Q: The target is a DUF6197 family protein from Streptomyces: MPGTADILRTAAHHINAAGLNTGNQFIDPTTRSIDISAAIYVAAEVTCPNEFHTDELTSLEIIAASAPAMTAIRALSDSLDTGPCFTVIAPGHEVPDYIEHVSNWSATTPVFGDRPPNAAEVIGALLRAANLADTTSAVPQQRAA

The starting design is an 81-residue minibinder: SSWFYKGKVRNQLGLGQPAFNMLRSLLENGADPREIMDKLRQAIARAEANIAEAQDEESRAKFRELKGKFEELYREAEAAA

Structure prediction before any mutation:
């Protein structure tokens, strides 16, 4: 099972190889460029579901069902200078939407900027998050077995 | 695509309130009003672009409300300059 830092570094490699997708679908069916959250999932599970080209809602369910992918997505989300929006799952009950945060962070022009992050900046963010995760992994577990 | 579009709109709106709070705080704490006006011009231009790019009236209305908040703060900074 790859650790969070390894997942984030592998996701950065996937984006570097395929190109960054910030638009329609998790993997662009024409260019094969890849969304951040999809790249993290592929790195964590070592598989690329066909739904990433064709079915956004099913793809969200697939990504959300992967504990290692979601741990890495949350690590990236926590490392950004913005935060997730909250999704209402029941009356009075909201949860942070980490997939939406990281995927849409890469598609969003900042208030004081002229463009969204480019692929190099997204790769840099993934690598910084990986370095933070390594720092966390180097701390001994306090809880006994 | 509906999920990617809705998420982008939510993220764009979610950037606006912290930016407004930061600029208001800077102005209240004695930052140069001309620098604040320059940042507000950028924020207003961003909100105008978001209005132009929006695909539904609910989103446009929310971006217009945000733009209005920046415009009001701009007038306050202008009066302080």
């Amino acid at each position: 099972m790859p650790g969070t830092a390894d997942i984030l570094r592998t996701a950065a490699h996937h984006i570097n190889a395929a190109g960054l997708n910030t638009g329609n679908q998790f993997i662009d069916p024409t260019t094969r460029s890849i969304d951040i959250s999809a790249a993290i999932y592929v790195a964590a599970e070592v598989t690329c579901p066909n739904e990433f080209h064709t079915d956004e809602l099913t793809s969200l369910e697939i990504i959300a069902a992967s504990a290692p992918a979601m741990t890495a997505i949350r690590a990236l989300s926590d490392s950004l200078d913005t935060g997730p929006c909250f999704t209402v799952i029941a009356p009075g009950h909201e949860v942070p939407d980490y997939i939406e945060h990281v995927s849409n962070w890469s598609a969003t022009t900042p208030v004081f900027g002229d463009r969204p992050p480019n692929a190099a900046e997204v790769i840099g963010a993934l690598l910084r998050a990986a370095n933070l995760a390594d720092t966390t992994s180097a701390v001994p577990q306090q809880r006994a077995a | 695509s509906s999920w990617f579009y809705k998420g982008k709109v939510r993220n764009q709106l979610g950037l606006g309130q912290p930016a407004f709070n930061m600029l208001r705080s800077l102005l209240e704490n004695g930052a140069d009003p001309r620098e604040i006006m320059d940042k507000l011009r950028q924020a207003i231009a961003r909100a105008e672009a978001n209005i132009a790019e929006a695909q539904d009236e609910e989103s446009r209305a929310k971006f217009r409300e945000l733009k209005g908040k920046f415009e009001e703060l701009y007038r306050e900074a202008e009066a302080a300059a």

Where do they meet?

A: The binder's first helix runs from a patch around target F26 and I99, past C85, E100 and N104, to a loop bearing V111 and F112, which its second helix also touches. All structures and outcomes here are computed, not measured.

Q: What happens with the binder swaps F4Y and A19I?

A: F4 lies against target G23, Q25, F26, D35 and E56, and A19 against V111 and F112. The variant ranks far worse than the start, which remains the template, the best design so far. Y4 adds hydrogen bonds and I19 keeps alanine's partners, but binder M22 and L23 lose target F112. Isoleucine may crowd that loop away, though neither swap is isolated.

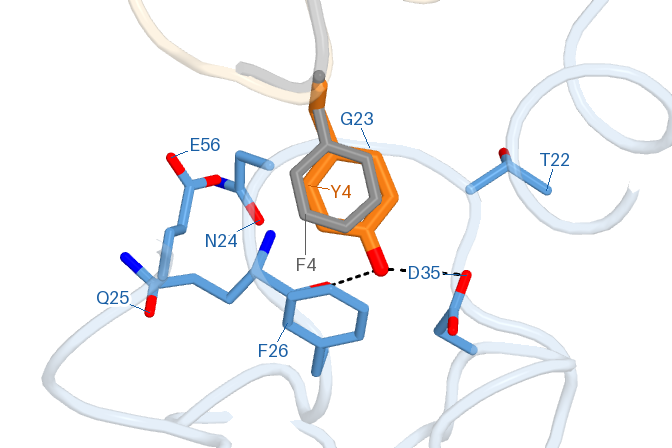
F4Y near target Q25, F26 and D35, with the old side chain gray, the new one orange and target residues blue. Each close-up shows one of several predicted models, with close polar atoms joined by dashes; a bond that most other predictions lack is treated as absent in the text.

Q: What about G14L?

A: G14, in the first helix, has no steady target contact. Predicted affinity is lower with leucine. It reaches target C85, so the contacts don't explain the decline.

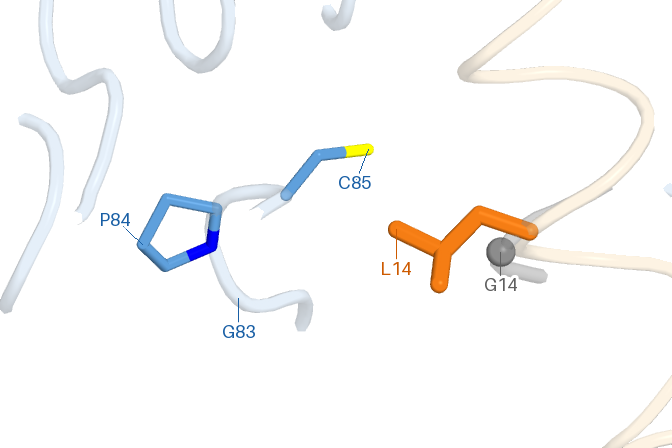
G14L beside target G83, P84 and C85.

Q: And N11Q, G14L and K62A together?

A: N11 hydrogen-bonds to target T108 and the N104 backbone, while G14 and K62 have no steady partners. This variant scores above the template and replaces it. Q11 rests against target H101 and N104, L14 meets C85, and binder Q12 gains a hydrogen bond to the target's T109 backbone. Since G14L alone hurt, the gain probably needs one or both of the other swaps.

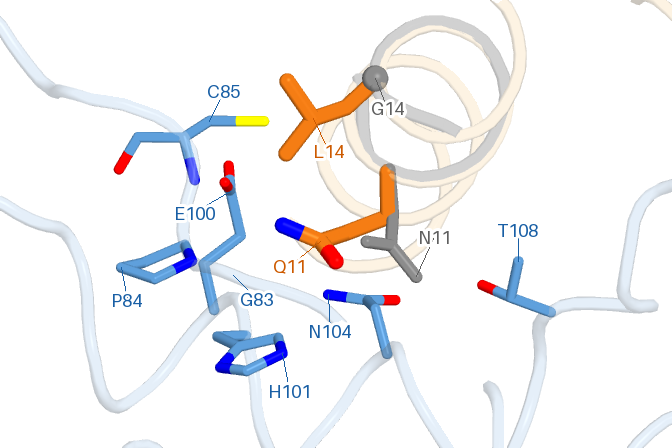
N11Q and G14L with target C85, H101, N104 and T108.

Q: How does Q11T fare on that template?

A: Q11 touches target H101 and N104, and replacing it with threonine ranks worse. T11 contacts target N104 and T108, but binder Q12 loses its hydrogen bond. The shorter side chain may seat the helix differently.

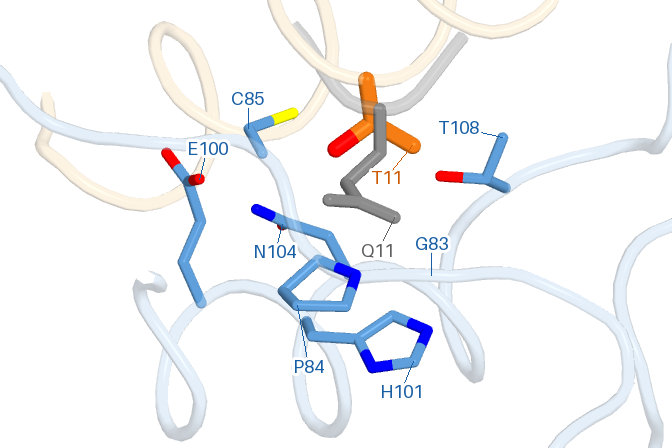
Q11T near target H101, N104 and T108.

Q: What do R10K and R46M do?

A: R10 forms a salt bridge with target E100, hydrogen-bonds to T87 and the F86 backbone, and touches C85. Binder R46 leans on target T109. The pair is predicted to destabilize the complex greatly. K10 only grazes C85 and E100, and M46 shifts to target V111. Lysine keeps the charge but probably cannot reproduce arginine's spread of hydrogen bonds, although R46M may share the blame.

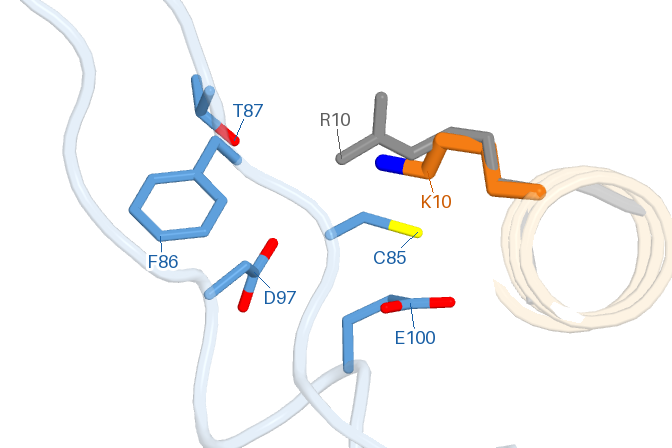
R10K with target C85, F86, T87 and E100.

Q: And Q11I?

A: The template's glutamine still sits against target H101 and N104. Isoleucine scores far below it. I11 touches target H101 and T108, and binder Q12 again loses its hydrogen bond. Like threonine, isoleucine branches near the backbone, which helices tend to disfavor, and it also lacks a polar group for these polar neighbors.

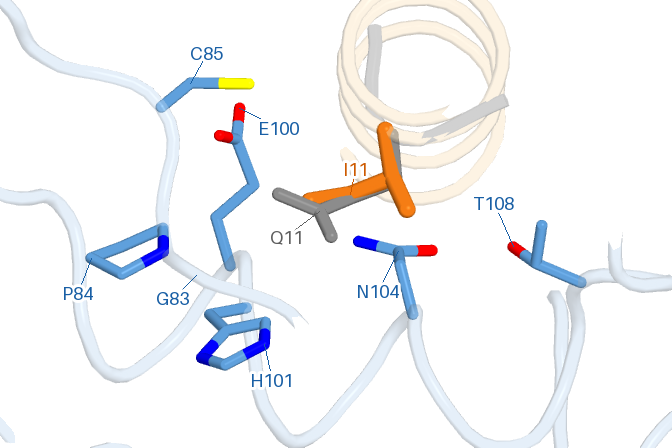
Q11I near target H101, N104 and T108.

Q: What does S1H do?

A: S1, at the binder's tip, makes no lasting target contact. The variant ranks about the same, so serine stays. Histidine finds no partner either, which probably explains the tie.

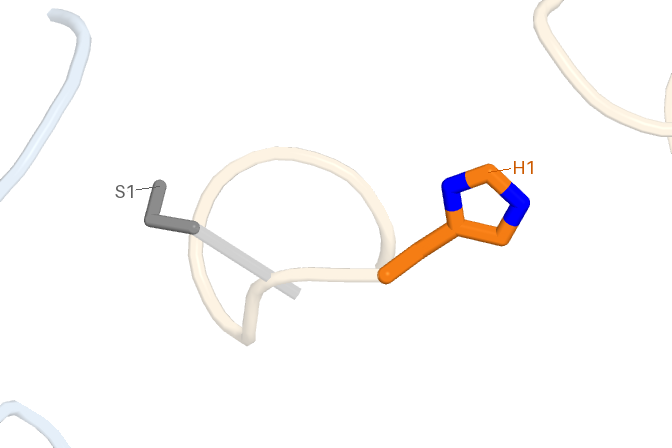
S1H, with the old binder laid onto the new pose and no target residue close enough to draw.

Q: How about W3V with R46G?

A: W3 nestles among target F26, L60, I99, E100 and S103, while R46 touches T109. Predicted affinity is far lower. No reliable bound arrangement emerges, so new contacts can't be read. Losing the large ring from a partly hydrophobic patch is a plausible cause, but either swap could be responsible.

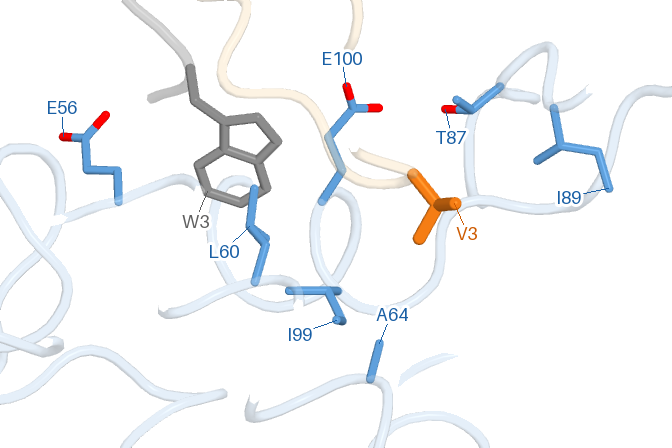
W3V, laid onto the earlier design's pose, near target L60, I99 and E100.

Q: And R46Q alone?

A: R46 reaches target T109 from the second helix. The variant ranks far worse. Glutamine still touches T109, but binder Q12 loses its hydrogen bond there. Arginine's length or charge may suit this target loop, which includes the acidic D114, though no salt bridge is seen.

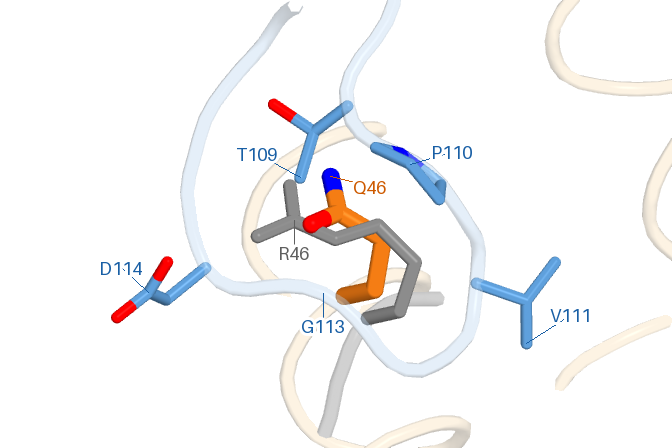
R46Q beside target T109, V111 and D114.

Q: What comes of A61S with F63L?

A: Both sit in the third helix, without steady target contacts. Together they are predicted to stabilize the complex, and the variant becomes the template. Neither new residue engages the target. However, binder Q11 trades target H101 and N104 for T108 and a hydrogen bond to the G83 backbone, and binder R46 gains target V111. The effect may be indirect, through the fit between the binder's helices. Binder Q12 loses its hydrogen bond here too, so that bond alone is unlikely to explain the earlier losses.

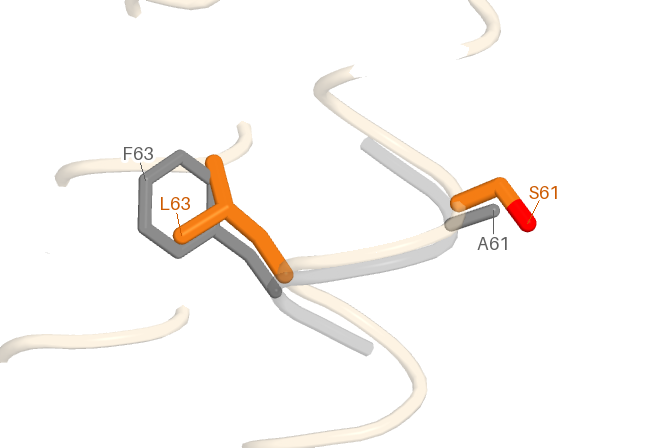
A61S and F63L, with no target residue close enough to draw.

Q: What about K39Q?

A: K39, in the second helix, lies against target F112. This variant scores far below the template. Glutamine hardly reaches the ring, binder F4 loses target G23, and binder K8 loses target N104 and A107. Lysine's long hydrocarbon stem probably helps enclose F112 and steady the whole pose.

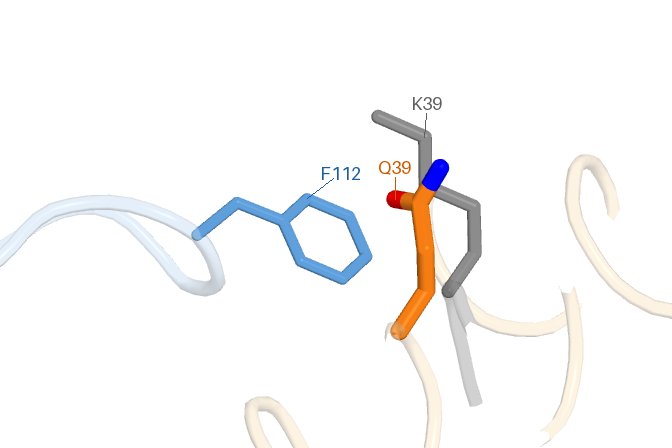
K39Q beside target F112.

Q: And A19M?

A: A19 is tucked against target V111 and F112. With methionine, predicted affinity is much lower, and the binder can't be placed with confidence. There may be room for only a small side chain, which also fits the variant containing A19I.

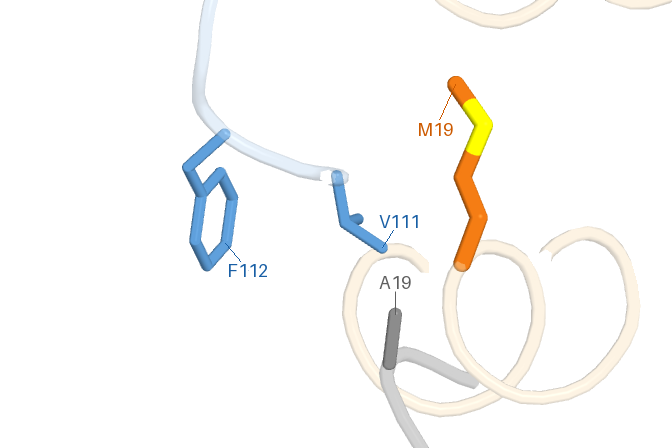
A19M with target V111 and F112.

Q: How does Q11H do?

A: Q11 now hydrogen-bonds to the target's G83 backbone and touches T108. Histidine ranks worse. It contacts target N104, W105 and T108 but lacks the G83 bond. Glutamine's flexible reach and polar tip may be what histidine, threonine and isoleucine all fail to match.

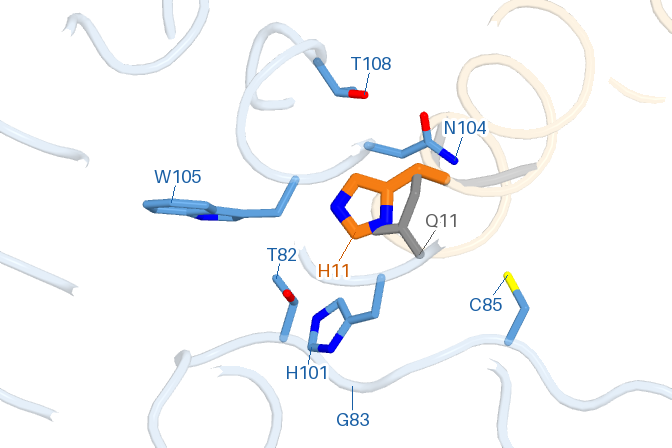
Q11H among target G83, N104, W105 and T108.

Q: What happens with P18N?

A: P18, in the first helix, has no steady target partner. The variant ranks better and is carried forward as the template. N18 has no partner either, while binder Q42 gains target F112 and binder Q11 loses target T108. Proline cannot donate a backbone hydrogen bond, so replacing it may relax the helix beside A19.

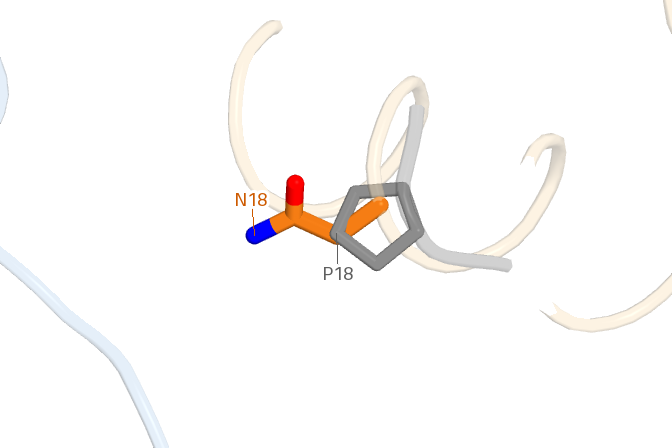
P18N, with no target residue close enough to draw.

Q: And W3T?

A: W3 touches target F26, E56, L60, I99, E100 and S103, and its backbone hydrogen-bonds to E56. The swap is predicted to destabilize the complex severely. T3 holds no steady contact, and binder F4 loses target G23. Threonine is probably too small to span this patch.

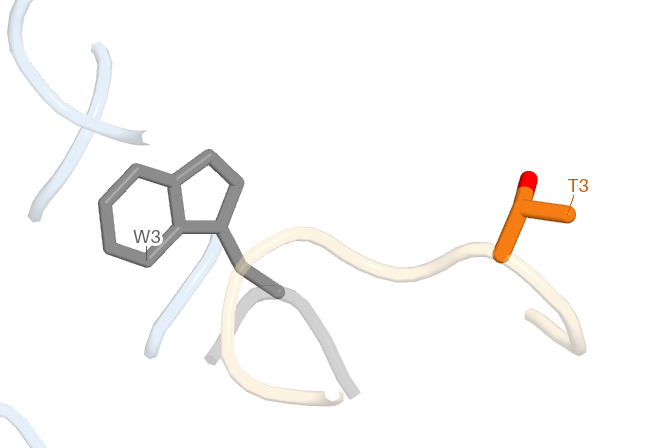
W3T, with the old binder laid onto the new pose and no target residue close enough to draw.

Q: What about F4W with R10I?

A: F4 covers target G23 through F26, plus D35. R10 touches target C85, hydrogen-bonds to T87 and forms the salt bridge with E100. The variant scores far below the template. W4 keeps those F4 partners and adds target S103 and a hydrogen bond to E56, but I10 retains only C85. Losing arginine's polar network is the likelier cause, though the swaps aren't separated.

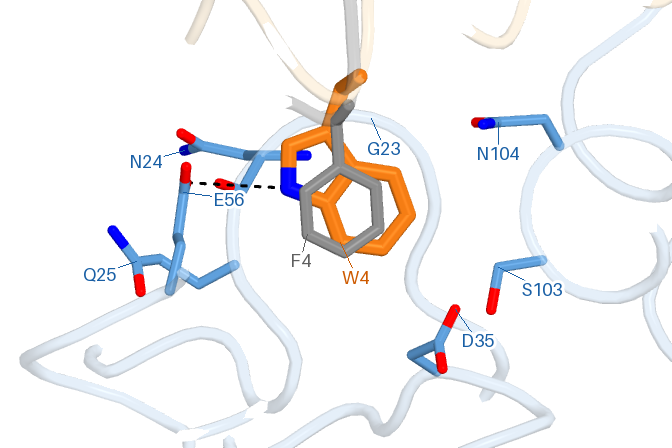
F4W near target Q25, D35, E56 and S103.

Q: Which design is best overall?

A: The one carrying N11Q, G14L, P18N, A61S, K62A and F63L, which ranks far better than the start: SSWFYKGKVRQQLLLGQNAFNMLRSLLENGADPREIMDKLRQAIARAEANIAEAQDEESRSALRELKGKFEELYREAEAAA

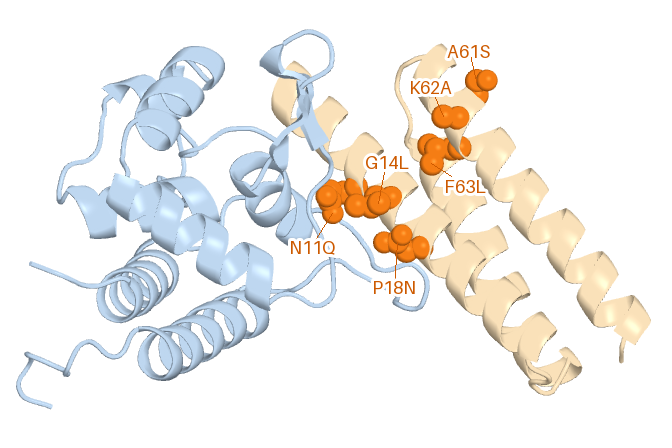
The final complex, target pale blue and binder pale orange, with side chains that differ from the start as orange spheres.

Q: So what does this target want from a binder?

A: The predictions favor a large aromatic at binder position 3, against target F26, L60 and I99, and a flexible, polar glutamine at 11. Along the target loop around F112, they favor a small alanine at binder 19 and the long, basic K39 and R46. Binder F4 and R10, the latter paired with target E100, look worth keeping, though they change only in combinations.

The predictions disfavor shrinking position 3, enlarging 19, or putting a side chain that branches near the backbone at 11. Extra contacts alone don't ensure higher predicted affinity, and positions without target contacts matter too: asparagine is favored over proline at 18, and S61 with L63 is favored as a pair.